# Tuning a nanobody against a HicB-like antitoxin

The surface covered by this nanobody combined an exposed strand, a run of acidic side chains extending into a helix, and a C-terminal segment of basic and hydrophobic residues. It belonged to a HicB-like antitoxin domain-containing protein from Clostridia.

Target sequence: MYKENYDFPAIIINHSSDDYEIRIYDFKEVTVYDDNLDDCYSAIQEALEGEIYKYICLNKEIPKATSIEEISLDYNQTVFNIKINTEEAIKKSKRLGVIVPKEL

Starting nanobody: QVQLVESGGGMVQPGGSLRLSCAASGFIVRKSYMSWVRRAPGKGPEWVSTIYRGSPRADYADSVKGRFTISRDNAKNTLYLQMNSLKPEDTALYYCAKIDYIGDGAERYWGQGTQVTVSS

Backbone model:
């Protein structure tokens, strides 16, 4: 059974002026880059929603979120919790045409 | 105005390699979901690969996974498909596609396609 909502820590990395990366701590391959931070926020939301959708379709257990307090940050990093609603993730991922592989 | 121009197709022997290019104008490739789709003779469209906006992350059809690599060059606003270990089954007209999400629907933009022929 899947929760209605999930929260995961996301790390914002400011590499240089207009060079942002947002990475999901507990999903090693979920990261996005953009020169505009707002676009970066929306892109990482979509990427994580797609990843969650894949887990649900494959009936796989969603990773346990790491607490923000446990995450060490470098000088150019900040962290926030990104909220995922399960129903919205499914709806948006279907609309985006996210392909579910045979296995993760 | 959105324009997509595919190139790089040709004739190769089985086991060969080709790199397809898709030159884009009227939008920023890095900020868009981009796909390759192919149409084999007498067949409907088959999805090949999609690259996520803002990310090197990509999804592949099982039939091409491990052999094909989608990528982009942000400076050139160009999408690529590197095709290795080509098989006769890969013979098709390859299209580059941009997907715009409008309300609850989607609008797709296609190029003219580039022909890939794999034969002895």
């Amino acid at each position: 059974m899947y929760k209605e909502n999930y929260d995961f820590p996301a790390i914002i990395i400011n590499h240089s002026s207009d060079d942002y990366e947002i990475r999901i701590y507990d999903f090693k391959e979920v990261t996005v880059y953009d020169d505009n931070l707002d676009d970066c926020y929306s892109a990482i939301q979509e990427a994580l929603e797609g990843e969650i959708y894949k887990y649900i379709c494959l009936n796989k257990e969603i990773p346990k979120a790491t607490s923000i307090e446990e995450i060490s940050l470098d000088y150019n990093q900040t962290v926030f919790n990104i909220k995922i609603n399960t129903e919205e993730a499914i709806k948006k991922s279907k609309r985006l045409g996210v392909i579910v592989p045979k296995e993760l | 105005q959105v324009q997509l121009v595919e190139s790089g197709g040709g004739m190769v022997q089985p086991g060969g390699s080709l790199r397809l290019s898709c030159a884009a104008s009227g939008f920023i490739v890095r900020k868009s979901y981009m796909s390759w789709v192919r149409r084999a003779p007498g067949k409907g469209p088959e999805w090949v690969s999609t690259i996520y906006r803002g990310s090197p992350r990509a999804d592949y059809a099982d039939s091409v996974k491990g052999r094909f690599t989608i990528s982009r060059d942000n400076a050139k606003n160009t999408l690529y498909l590197q095709m290795n270990s080509l098989k006769p089954e890969d013979t098709a007209l390859y299209y580059c596609a941009k997907i715009d999400y409008i309300g609850d629907g989607a609008e797709r933009y296609w190029g003219q396609g580039t022909q890939v022929t794999v034969s002895s």

All structures and outcomes were computed rather than measured, with each mutation judged from a predicted interface. Residues are numbered sequentially along each chain, not by an antibody scheme.

Initially, the binder's CDR1 loop faced target D34, D35 and D39, CDR2 lay along the strand and helix, and CDR3 met target R95 and L96. Each candidate was made from, and compared with, the best design so far, called the template.

## G54W

G54W in CDR2 was predicted to destabilize the complex and was set aside. Glycine had formed a backbone-to-backbone hydrogen bond with target Y33. Tryptophan could not be placed reliably, so crowding against the strand was only a possible explanation.

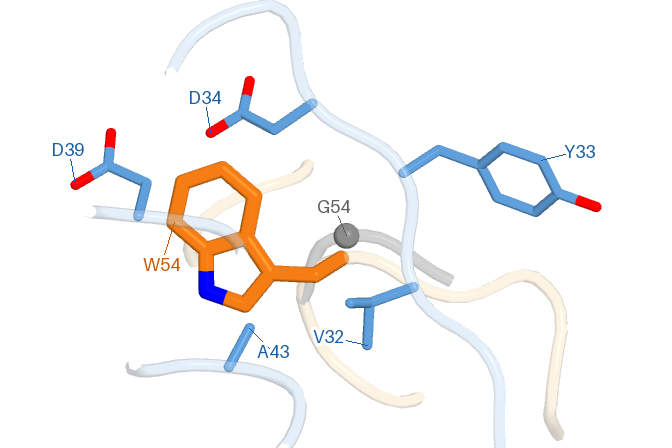
G54W near target V32, Y33 and D34, with the old side chain gray, the new one orange and target residues blue. Throughout, dashed lines are the polar contacts of just the one model drawn; the text follows the consensus of the predictions, so the two can differ.

## Y33M

Y33M in the binder's CDR1 gave a large predicted gain and became the template. Methionine kept tyrosine's packing against target L96 but gave up its hydrogen bond to E46. Elsewhere, binder D104 gained a backbone hydrogen bond to target R95, and binder Y101 switched its hydrogen bond from the backbone of target L96 to that of K92. A slimmer side chain may have let the loops settle more favorably.

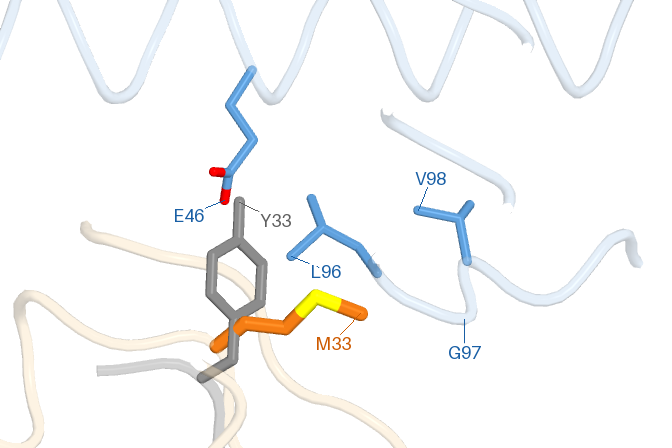
Y33M with target E46, L96, G97 and V98.

## Y101L

The CDR3 mutation Y101L was expected to enhance affinity greatly and was carried forward. Leucine still rested against target K92, R95 and L96, although the hydrogen bond to the K92 backbone disappeared. Binder G103 gained a backbone hydrogen bond to target R95, suggesting that removing the bulky ring improved the loop's approach.

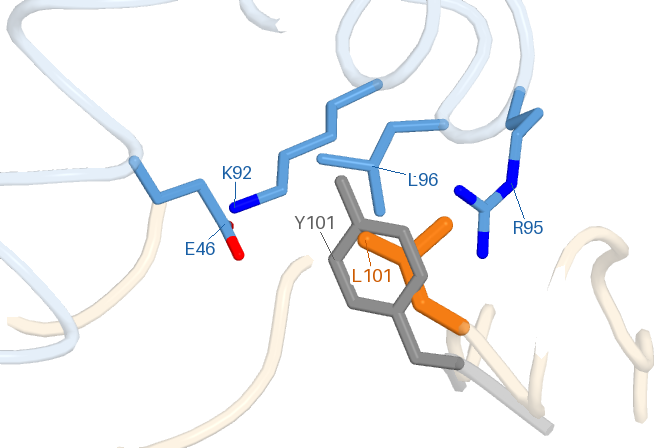
Y101L among target E46, K92, R95 and L96.

## R108I

A large predicted loss followed R108I in CDR3, so arginine stayed. It had only grazed target R95, L96 and G97, whereas isoleucine packed against target I99 and E103. The binder shifted, losing packing between its W47 and target I99, and between CDR1 and target D34. The new contacts apparently did not repay that rearrangement.

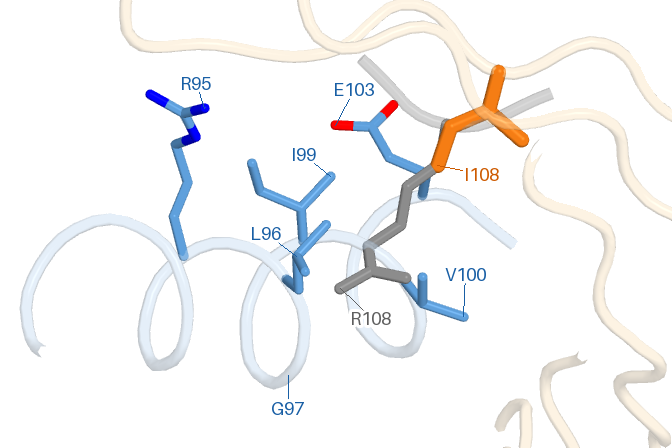
R108I with target R95, L96, G97, I99 and E103.

## I28T

I28T in CDR1 left predicted affinity essentially unchanged, and the template stood. Neither the hydrophobic isoleucine nor the polar threonine made lasting contact with the target.

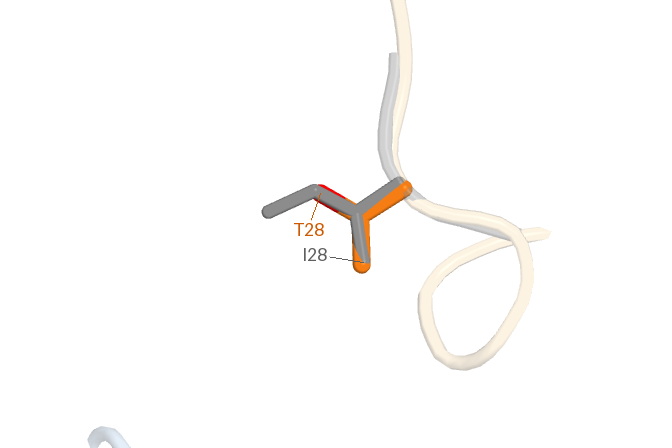
I28T, with no target residue close enough to be drawn.

## S55T

S55T in CDR2 was expected neither to help nor to hurt and was not adopted. Both residues merely brushed target T31, leaving the added methyl group little to do.

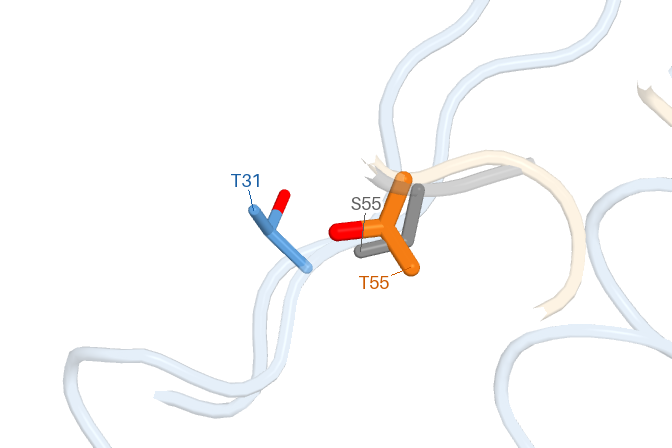
S55T beside target T31.

## L101E

The L101E candidate was predicted to be about as stable a partner as the template, which kept leucine. Glutamate retained packing against target K92 and formed a salt bridge with R95, but lost packing on R95 and L96 and approached the negatively charged E46. These effects may have cancelled. Avoiding tyrosine's bulk thus seemed more important here than being hydrophobic.

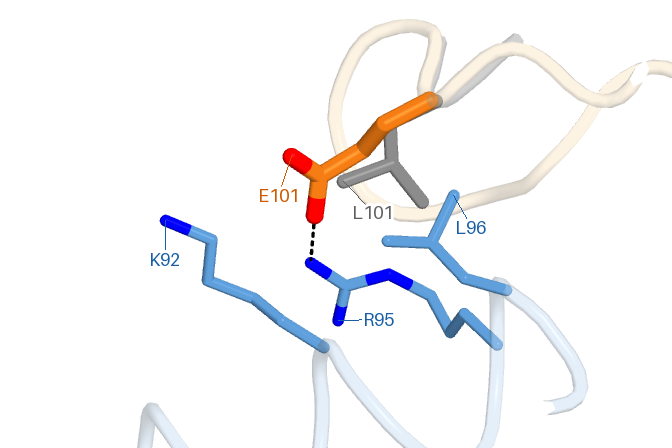
L101E with target K92, R95 and L96.

## D104W

D104W in CDR3 was expected to reduce affinity and was dropped. Both residues made the same backbone hydrogen bond to target R95, so the contacts did not explain the result.

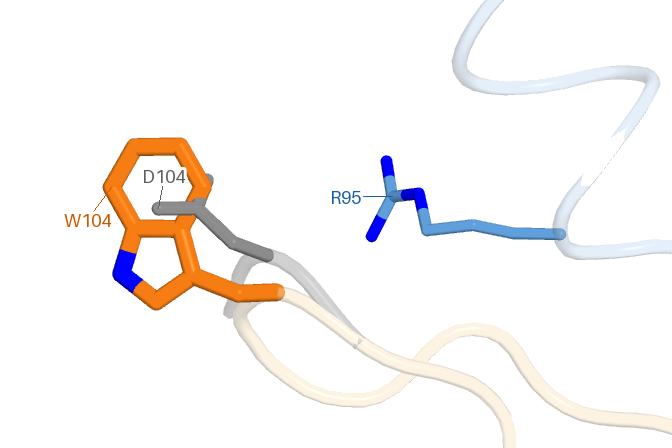
D104W next to target R95.

## R53Y

R53Y in CDR2 was predicted to destabilize the complex severely, and the template was retained. Arginine had lain along the target helix, hydrogen bonding to S42, packing against A43 and forming a salt bridge with E46. Tyrosine kept the A43 contact but bonded instead to target D34 and the D39 backbone. A neutral ring seemed a poor substitute for a long, charged link to the helix.

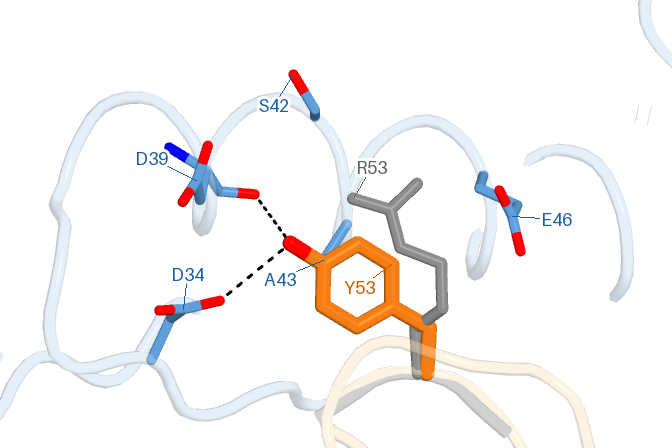
R53Y with target D34, D39, S42, A43 and E46.

## I102Q

No appreciable predicted change came from I102Q in CDR3, and isoleucine remained. It had made only glancing contact with target R95, and glutamine found no steady partner, so little appeared to be at stake.

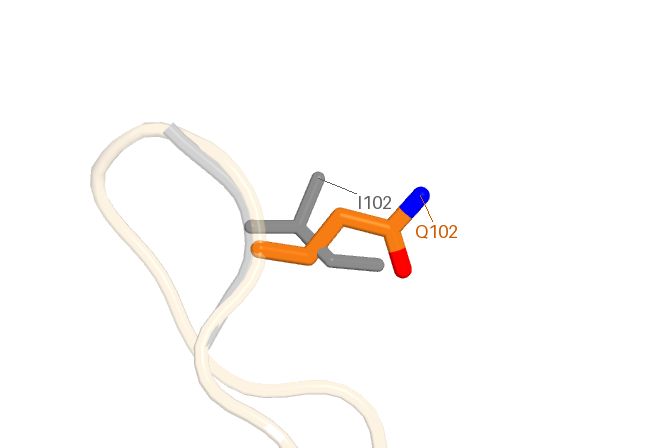
I102Q, with no target residue near enough to show.

## R30S

R30S in CDR1 was predicted to be roughly neutral and was not kept. Serine lost arginine's salt bridges to target D34 and D35 without replacing them. Binder K31 paired with the same aspartates, which may have made R30 dispensable.

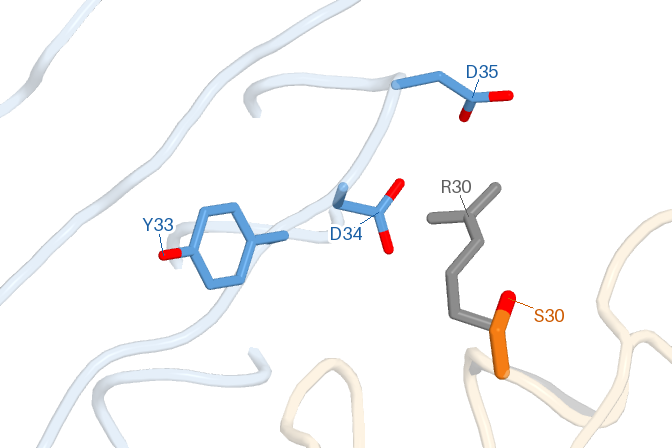
R30S near target Y33, D34 and D35.

## G103E

With G103E in the binder's CDR3, expected affinity stayed level, and the template was unchanged. The hydrogen bond to target R95 survived, as suited a bond made through the backbone. Neighboring binder D104 lost its own bond to R95 without evident cost.

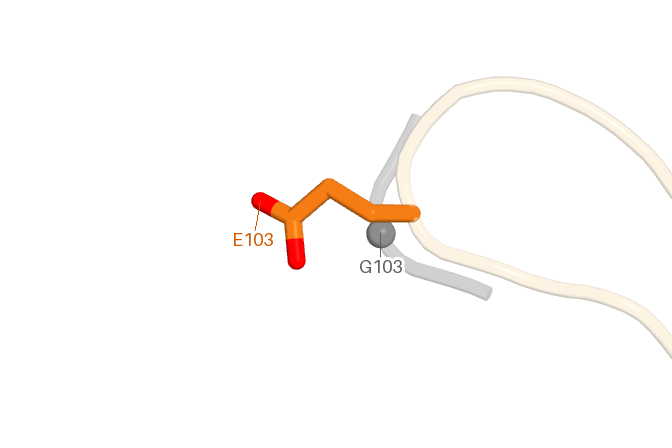
G103E, with no target residue within drawing range.

## R53Q

R53Q was expected to hurt substantially and was discarded. Glutamine still touched target A43 but lost the hydrogen bond to S42 and the salt bridge to E46. Together with the tyrosine result, this suggested that the site needed arginine's reach and charge, and that polarity alone was insufficient.

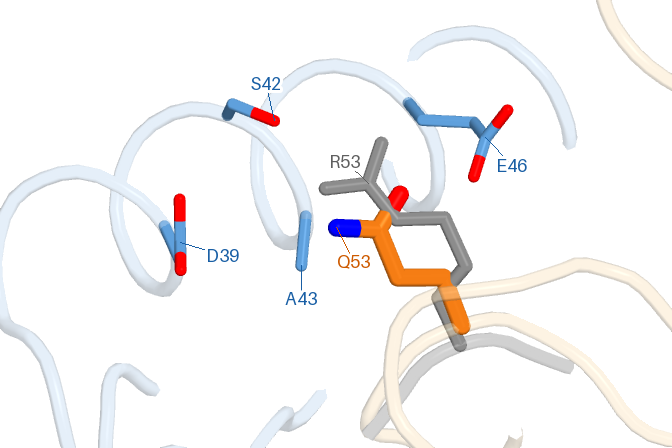
R53Q with target D39, S42, A43 and E46.

## M33H

M33H in CDR1 was predicted to stabilize the complex, and this candidate became the template. Methionine had packed against target L96 and V98. Histidine gave up V98, kept L96 and restored the hydrogen bond to target E46. Binder Y52 also gained packing on target L96, as did binder P56 on target T31 and Y33. The compact ring plausibly supplied tyrosine's polar contact without its bulk.

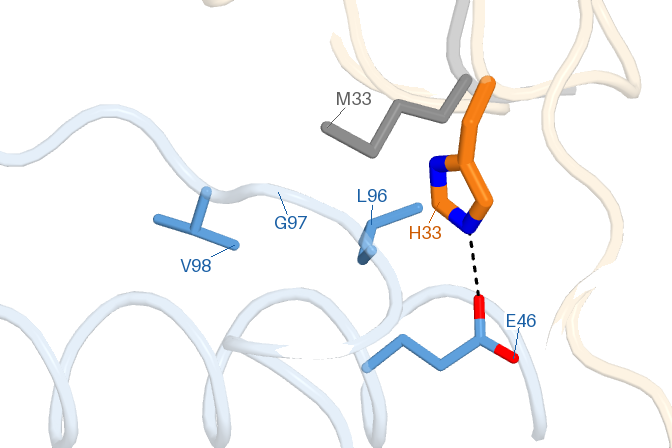
M33H among target E46, L96, G97 and V98.

## R57L

R57L in CDR2 brought neither a predicted gain nor a loss, so arginine was kept. It had touched target E29 and formed a salt bridge with E51, but also sat near the positive K54. Leucine packed against target A47 instead. Removing an attraction and a repulsion together may have left the balance intact.

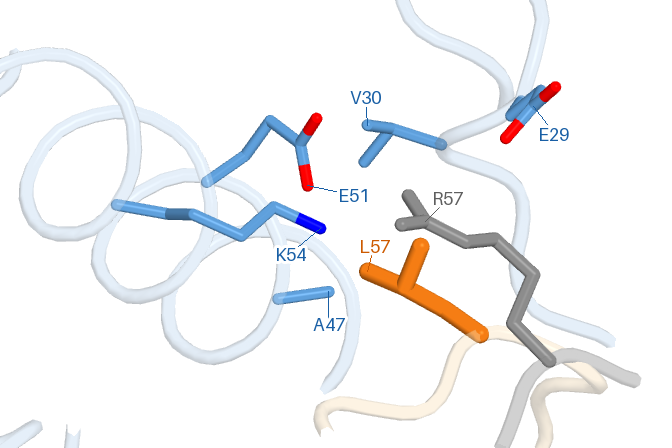
R57L with target E29, A47, E51 and K54.

## K31N

The CDR1 mutation K31N produced a predicted loss and was rejected. Lysine had formed salt bridges with target D34, D35 and D39, whereas the shorter, neutral asparagine scarcely reached D34. The acidic cluster appeared to depend more on this positive charge than on that of binder R30.

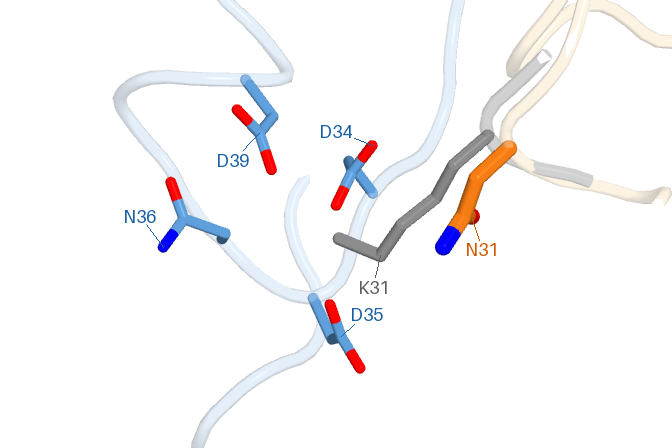
K31N facing target D34, D35, N36 and D39.

## G54I

G54I was expected to reduce affinity, and glycine stayed. Isoleucine preserved the backbone hydrogen bond with target Y33 and added packing against Y33, D34, D39 and A43, so contacts alone did not explain the loss. As with tryptophan, a bulky side chain may have strained a loop better suited to glycine.

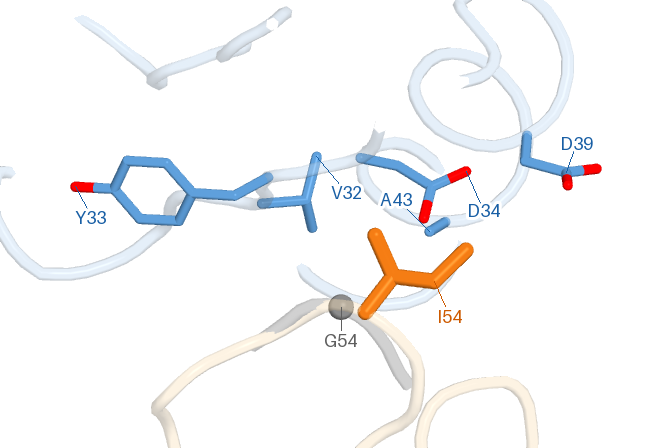
G54I with target Y33, D34, D39 and A43.

## Y52W

Y52W in CDR2 was predicted to destabilize the complex and was not carried forward. Tyrosine had packed against target L96, and tryptophan touched both L96 and V98. The contacts offered no clear cause, although the larger ring may have fitted less comfortably.

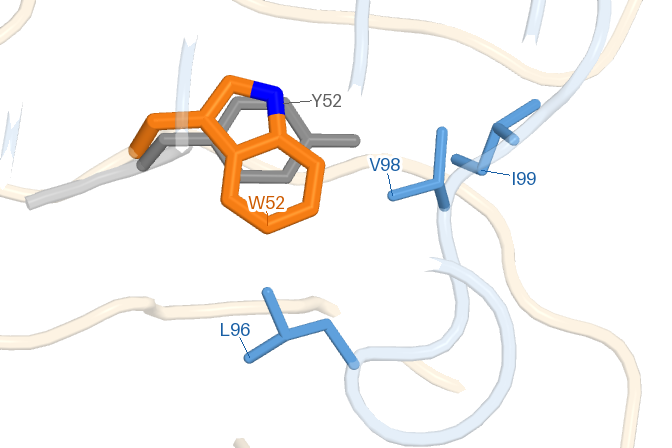
Y52W beside target L96, V98 and I99.

## The resulting design

The best design carried Y33H, reached by way of methionine, and Y101L. It showed a large predicted gain over the start, and its interface was modelled with confidence.

Final nanobody: QVQLVESGGGMVQPGGSLRLSCAASGFIVRKSHMSWVRRAPGKGPEWVSTIYRGSPRADYADSVKGRFTISRDNAKNTLYLQMNSLKPEDTALYYCAKIDLIGDGAERYWGQGTQVTVSS

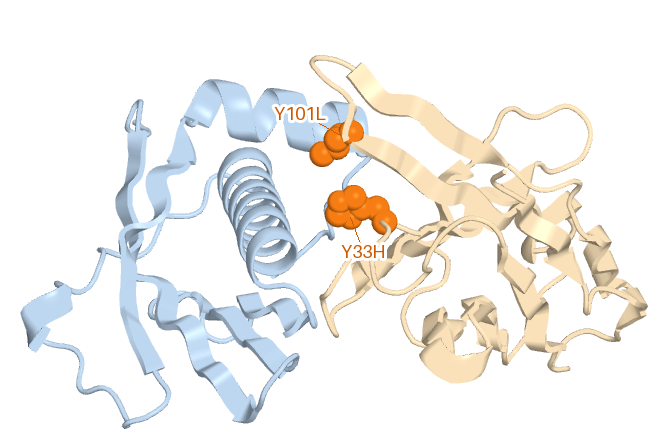
The final complex, with the target pale blue, the binder pale orange and side chains that differ from the start as orange spheres.

## What this target wants from a binder

The predictions favored precisely placed positive charges: arginine at binder position 53 against target S42 and E46, and lysine at 31 against target D34, D35 and D39. Around target L96, they preferred side chains smaller than tyrosine: histidine at binder position 33, which also bonded to target E46, and leucine at 101, where glutamate did about as well. Glycine suited binder position 54, paired with the target strand, while the CDR3 backbone engaged target R95.

Binder positions 28, 30, 55, 57, 102 and 103 tolerated the mutations tried. The predictions argued against neutral replacements at 31 and 53, bulky residues at 54, tryptophan at 52 or 104, and isoleucine in place of R108, even where the mutation added contacts.